# Changing a minibinder against a Bacillota acetyltransferase

The target is an acetyltransferase of the isoleucine patch superfamily, from Bacillota.

Target sequence, possibly a single domain: MNKMFRLLVQLYGDLRWLWLNGIVNKIPFWPIRWLFYIMCGMKIGKNSRIGIRTTIIYPKNIKIGSGVIINEDCYLDGRGGLDIGDNTSISIYSKIVTASHSKSSETFEYHSNKTHIGQNVWIGIGAIILDDSYIEDECVISAGSVFKGKSEKGYVYAGNPAVIVNERKLVKKYTLKRNSLII

Starting minibinder: MTKAEQYFEEMLEVDEESKNYSPDSPEFAALMRRFVRAATRFMGKSDDRVDELAAELIEVRKEEAALAAGDSN

Co-folded model of the target and the binder:
Amino acid sequence: MNKMFRLLVQLYGDLRWLWLNGIVNKIPFWPIRWLFYIMCGMKIGKNSRIGIRTTIIYPKNIKIGSGVIINEDCYLDGRGGLDIGDNTSISIYSKIVTASHSKSSETFEYHSNKTHIGQNVWIGIGAIILDDSYIEDECVISAGSVFKGKSEKGYVYAGNPAVIVNERKLVKKYTLKRNSLII
Amino acid sequence: MTKAEQYFEEMLEVDEESKNYSPDSPEFAALMRRFVRAATRFMGKSDDRVDELAAELIEVRKEEAALAAGDSN
Repeated sequence: MNKMFRLLVQLYGDLRWLWLNGIVNKIPFWPIRWLFYIMCGMKIGKNSRIGIRTTIIYPKNIKIGSGVIINEDCYLDGRGGLDIGDNTSISIYSKIVTASHSKSSETFEYHSNKTHIGQNVWIGIGAIILDDSYIEDECVISAGSVFKGKSEKGYVYAGNPAVIVNERKLVKKYTLKRNSLII
Repeated sequence: MTKAEQYFEEMLEVDEESKNYSPDSPEFAALMRRFVRAATRFMGKSDDRVDELAAELIEVRKEEAALAAGDSN
């Protein structure tokens, strides 16, 4: 394999990123964005929506369940793998990260780890979900929080680092309507 | 005009024309197939999945229409 082929493969990846995040994610009609995301390998369940200007990285490693509402201007990182369960709501400006660098390494080496977000989770405005996170069903990650690790089902997390601050006490599981709390 | 520009223009034209038909109509289904085919060729991919993706796109367009109708209330 020669350097030319490796350079062309690298260029292709850069152009695909620019296409998705420079053009596609700004198209104001969800069915068109949906089509291009699916054609890039993303899995998206029925009645789900990804808001305009949301950044998508490695869509082929992202699986989104049914009834999921992801708002505008989010960041969805599939590099380490990302699963989002049914009826989960991700509010505007939230960032889901699956790749990082070692903070203790002299080489600053790259790593990626899968993140899982359960069903009926509510990710608040501007929350950050770090790599290697497992958010159990029915949790709330409060606005502006930074979460890493494994949550307990049905709790509200807040802060940086995010910790349990309350029980959610969700009486009934809901199915999201795409525009109920999202705009 | 390049082929890519022609495909993208066809996508826009088909999308606009599709607004004239019920999502349950055979005319709408034909437009969705044309739309998906144009998008597929714009992406430089084979037509293998055109029928499958067109069927899925029809359902997504119905979901969008139902949401818009609810938002009009």

All structures and binding outcomes here are predictions, with no experimental measurements behind them.

## Round 1: V to I at position 60, E to I at position 64

Placing isoleucine at both positions in the binder's third helix is expected to reduce affinity. I60 keeps valine's contacts with target P31 and W34. I64 meets target F29, P31 and L181, but gives up glutamate's contact with W30 and its salt bridges to R49 and R178. Losing those charge pairs may matter, though either change could be responsible. The starting design remains the parent.

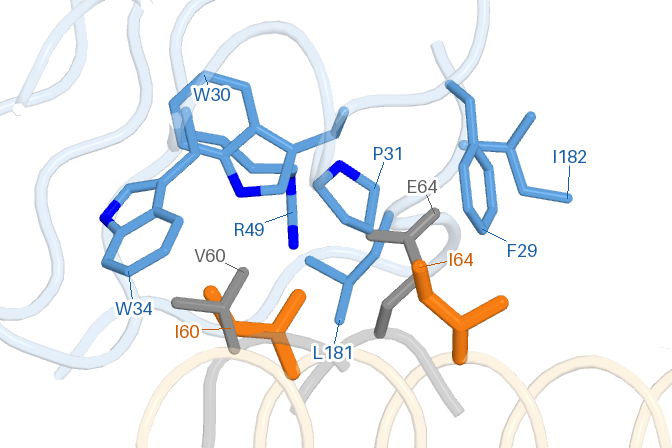
E to I at position 64 and V to I at position 60 (old side chains gray, new orange), with target residues including P31, W34 and R49 in blue. Each close-up shows one of several predicted models, with close polar atoms joined by dashes; the text follows the consensus of the predictions, so the two can differ.

## Round 2: M to E at position 11, E to A at position 63

Glutamate at 11 with alanine at 63 is predicted to be very harmful. In the parent, M11 rests against target F36, and E63 hydrogen-bonds to the backbone of target N47. The variant cannot be placed reliably, perhaps because it brings a charge to an oily patch while removing a hydrogen-bonding side chain. Both changes are dropped.

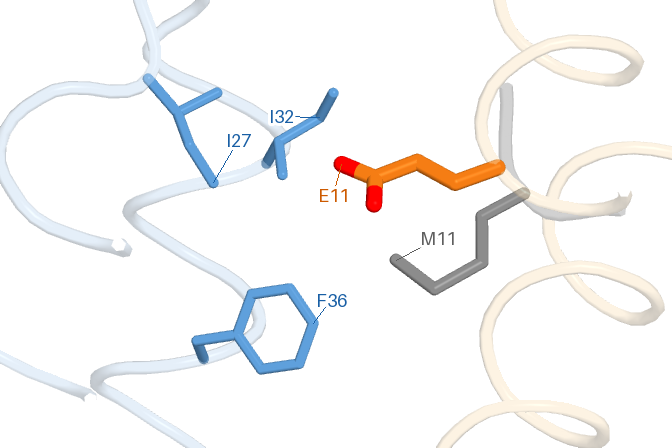
M to E at position 11, overlaid on the parent's pose beside target I27, I32 and F36.

## Round 3: F to M at position 35

Methionine at this second-helix position is expected to enhance affinity. The old ring lies against target I32 and L35, whereas methionine only grazes L35. Elsewhere, binder F8 gains contact with target I27, and binder A39 with target L35. A slimmer, flexible side chain may let its neighbors settle closer. This variant becomes the parent.

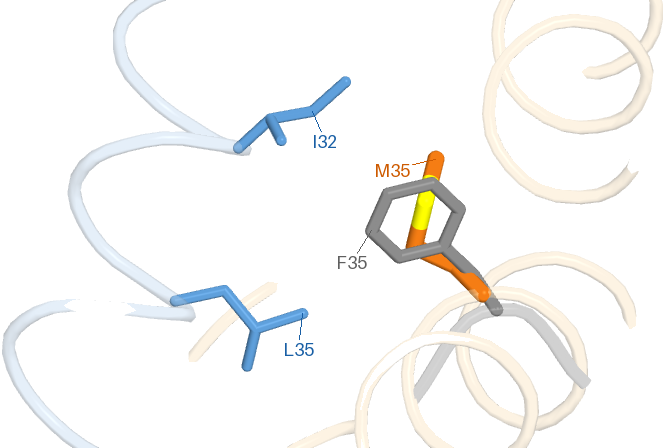
F to M at position 35, with target I32 and L35.

## Round 4: E to Q at position 56, L to A at position 67

The variant with Q56 and A67 is superior by the score. Glutamine keeps glutamate's contact with target W34, without the charge. Leucine reaches target R178, N179 and L181, while alanine retains only R178. A neutral neighbor may suit the tryptophan, but the contacts do not show which change helps. Both are carried forward.

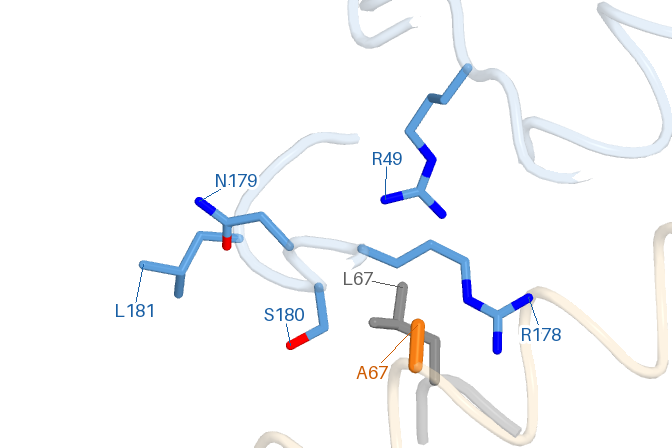
L to A at position 67, near target R178, N179 and L181.

## Round 5: K to E at position 45

Reversing the charge at this binder loop position is predicted to be harmless, with no real gain. Lysine leans on target M39, while glutamate only brushes Y12, R16 and M39. The exchange appears roughly even, and the parent keeps K45.

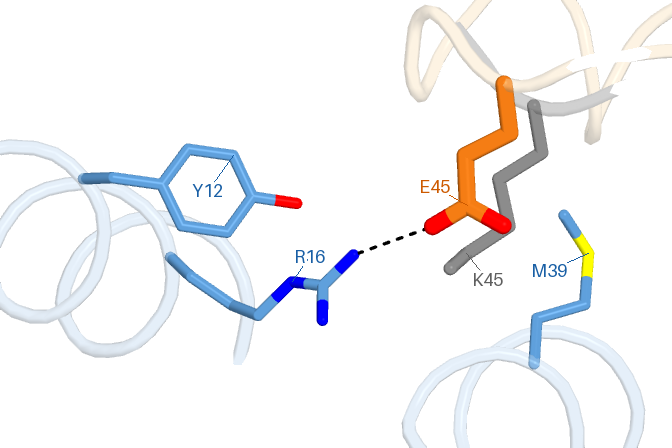
K to E at position 45, with target Y12, R16 and M39.

## Round 6: V to I at position 60

On its own, isoleucine at 60 is expected to hurt badly. It touches target P31 and W34 just as valine does, but binder A39 loses contact with target M39. The extra methylene may crowd a snug site and disturb packing farther away, although the contact changes look modest for so large an effect. Valine stays.

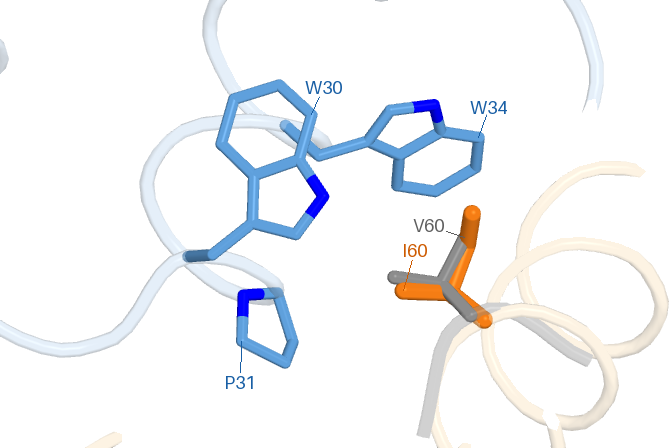
V to I at position 60, beside target W30, P31 and W34.

## Round 7: Q to A at position 56, V to Y at position 60

Pairing A56 with Y60 gives a design that is far inferior by the score, and it is discarded. In the parent, both positions touch target W34, and V60 also meets target P31. No dependable bound arrangement emerges for the variant. Tyrosine may be too bulky where even isoleucine fares poorly, and alanine may leave the tryptophan less covered.

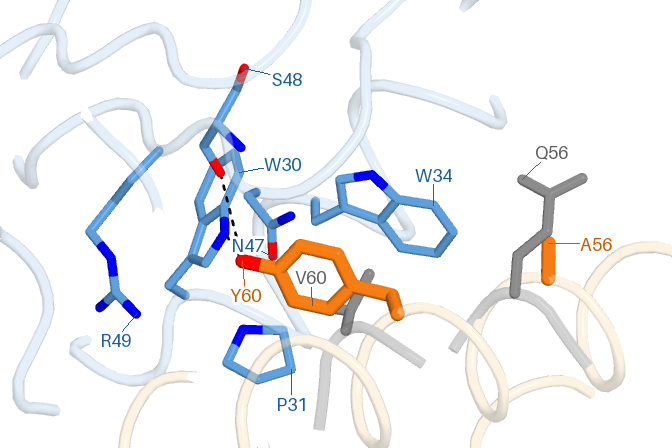
V to Y at position 60 and Q to A at position 56, near target P31, W34 and N47.

## Round 8: F to K at position 42, E to R at position 63

Introducing K42 and R63 is expected to reduce affinity sharply. The parent's F42 sits against target W19 and F36, while its E63 has hydrogen bonds with target N47 and R178. The variant's placement is uncertain. Lysine is a poor substitute in an aromatic cluster, and arginine adds positive charge near target R178, so either could be costly. Neither is kept.

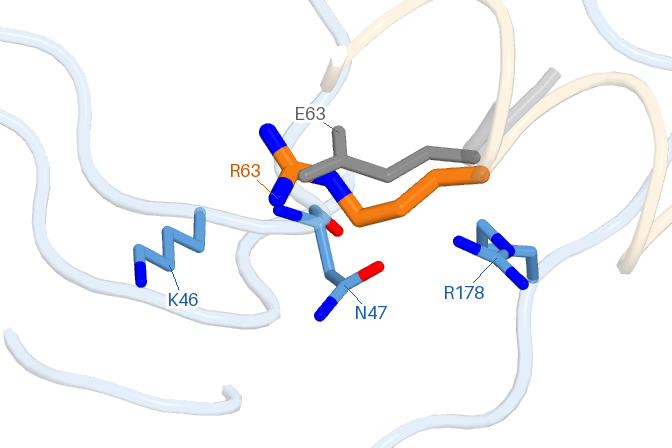
E to R at position 63, overlaid on the parent's pose near target K46, N47 and R178.

## Round 9: E to L at position 63

Leucine at 63 is predicted to be harmful. It still touches target N47, but the hydrogen bond to that residue's backbone disappears, as does a backbone hydrogen bond to target R178. This suggests that the site rewards polar bonding beyond simply filling space. The parent retains E63.

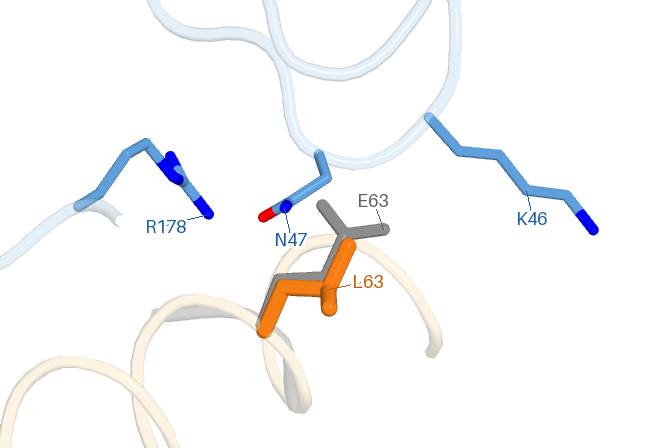
E to L at position 63, with target K46, N47 and R178.

## Round 10: L to I at position 57, D to Q at position 71

Together, I57 and Q71 are expected to hurt greatly, and both are left behind. The parent's L57 nestles against target P31 and W34, while its D71 has no consistent partner. The variant finds no trustworthy binding position. Suspicion falls on isoleucine, which branches closer to the backbone than leucine, but this pair cannot isolate its effect.

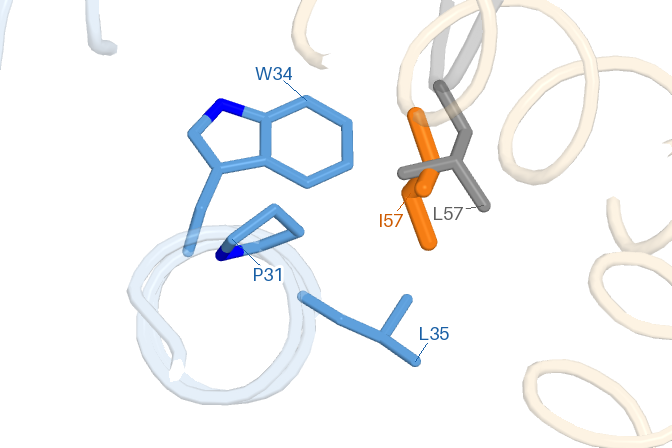
L to I at position 57, beside target P31, W34 and L35.

## Round 11: L to V at position 57

With valine at 57, the design is far inferior by the score. The shorter side chain keeps target W34 but loses P31. Binder M35 also loses target I32, and binder A39 loses target M39. A new contact between binder D71 and target N179 apparently cannot compensate. Leucine's reach seems to support packing across the interface, and it stays.

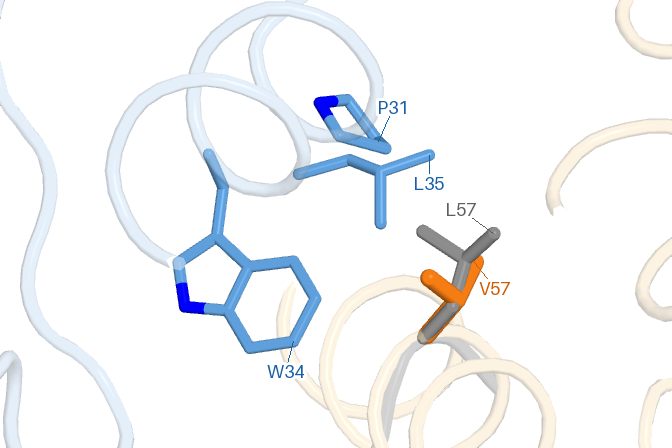
L to V at position 57, with target P31, W34 and L35.

## Round 12: F to Q at position 42, L to H at position 57

Glutamine at 42 plus histidine at 57 is predicted to be severely harmful. The original residues cover two hydrophobic target patches, W19 with F36 and P31 with W34. More polar replacements plausibly suit both less well, though the modelled complex is too uncertain to show new contacts. The parent is unchanged.

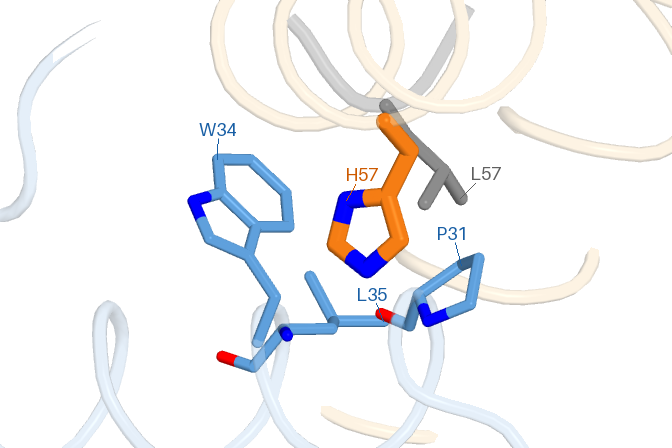
L to H at position 57, overlaid on the parent's pose beside target P31, W34 and L35.

## Round 13: M to K at position 11

Lysine at 11 is expected to reduce affinity steeply. Methionine lies against target F36, and without it the binder has no reliable docking position. Both charges have now fared badly here, glutamate in a pair and lysine alone, which suggests that this patch needs a nonpolar partner. M11 is retained.

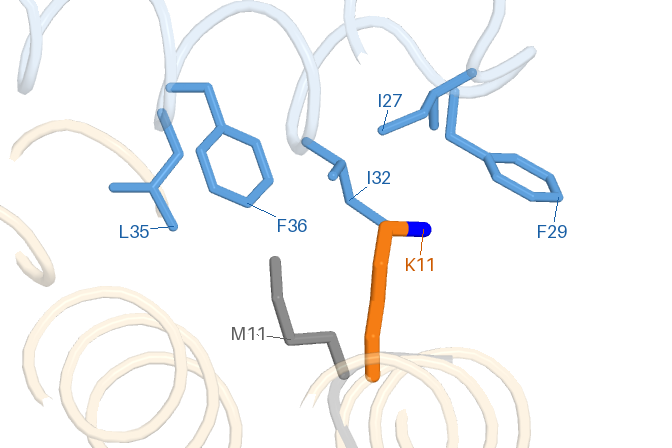
M to K at position 11, overlaid on the parent's pose near target I27, I32 and F36.

## Round 14: D to L at position 15, K to E at position 45

Combining L15 with E45 is expected to help, and the variant becomes the parent. Aspartate only skims target F29, whereas leucine settles against its ring. Position 45 trades contact with target M39 for a salt bridge to target R16, while binder M35 loses target I32. Since E45 alone makes little difference in the same parent, the gain probably comes from leucine's hydrophobic contact or from the two changes acting together.

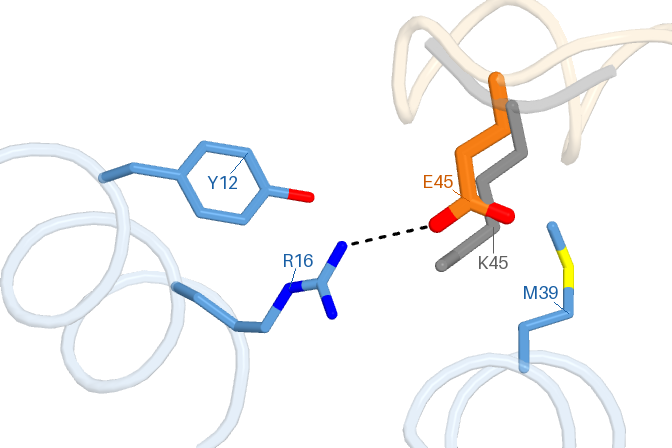
K to E at position 45, near target Y12, R16 and M39.

## Round 15: E to M at position 64

Methionine at 64 is predicted to be very harmful. It keeps target W30 and P31 and adds L181, but forfeits the salt bridge to R178. The binder shifts, with its M43 losing target M39 and its A67 losing target R178. As in round 1, added hydrophobic contact seems unable to replace a charge pair. E64 stays.

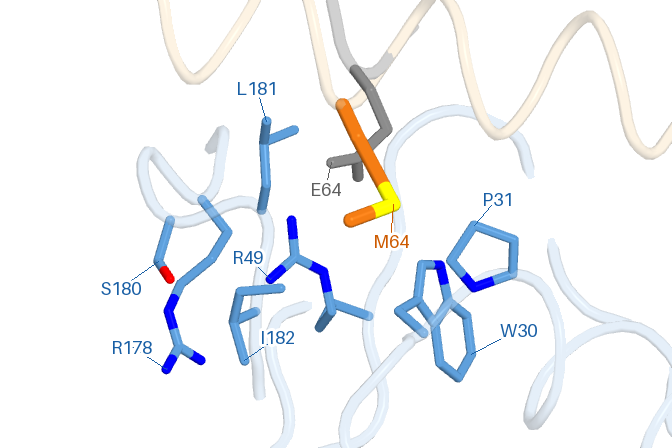
E to M at position 64, with target W30, P31, R49, R178 and L181.

## Round 16: F to L at position 8, R to M at position 61

The combination of L8 and M61 is expected to enhance affinity, and both are kept. Position 8 gives up target I27 for a glancing contact with target W19. Position 61 touches target F29 and P31 before and after. Uncharged methionine may suit that nonpolar surface better, but the contacts neither explain the gain clearly nor assign it to one change.

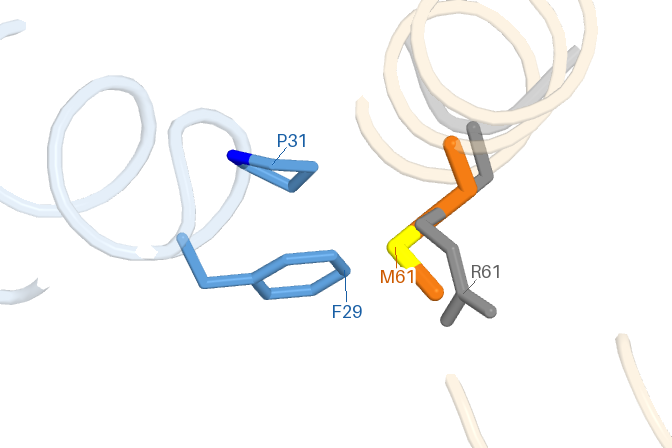
R to M at position 61, beside target F29 and P31.

## The resulting design

The round 16 variant is the best overall, far superior to the start by the score, with a confidently predicted interface. Its new residues are L8, L15, M35, E45, Q56, M61 and A67.

Final sequence: MTKAEQYLEEMLEVLEESKNYSPDSPEFAALMRRMVRAATRFMGESDDRVDELAAQLIEVMKEEAAAAAGDSN

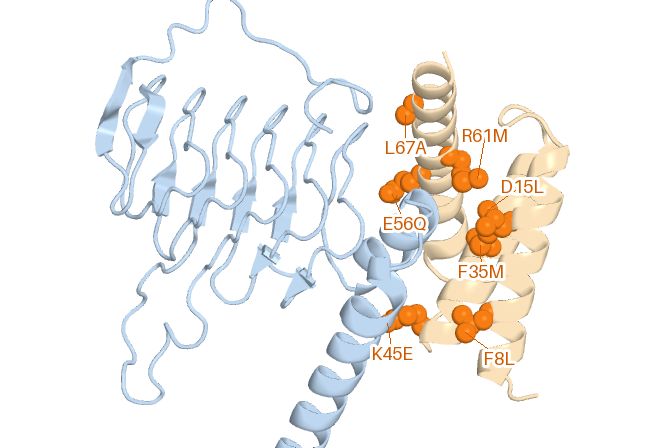
The final complex, with the target pale blue, the binder pale orange and side chains that differ from the start as orange spheres.

## What this target wants from a binder

The predictions favor a closely fitted hydrophobic face. Binder L57 and V60 cover target P31 and W34, with neutral Q56 alongside. Binder M11, M35, V36, A39, F42 and M43 cover the target patch formed by W19, I32, L35, F36 and M39. Nonpolar L15 and M61 meet target F29, though each arrives with a second change.

Beside this face, the predictions favor two glutamates: E63 to hydrogen-bond with the backbone of target N47, and E64 to pair with target R49 and R178. Binder E45 looks less important, since its salt bridge is not among the final contacts.

The predictions argue against charge at binder position 11, hydrophobic replacements at 63 or 64 and, less certainly, polar residues at 42. They also show how much shape matters: one methylene fewer at 57, or one more at 60, is expected to reduce affinity greatly.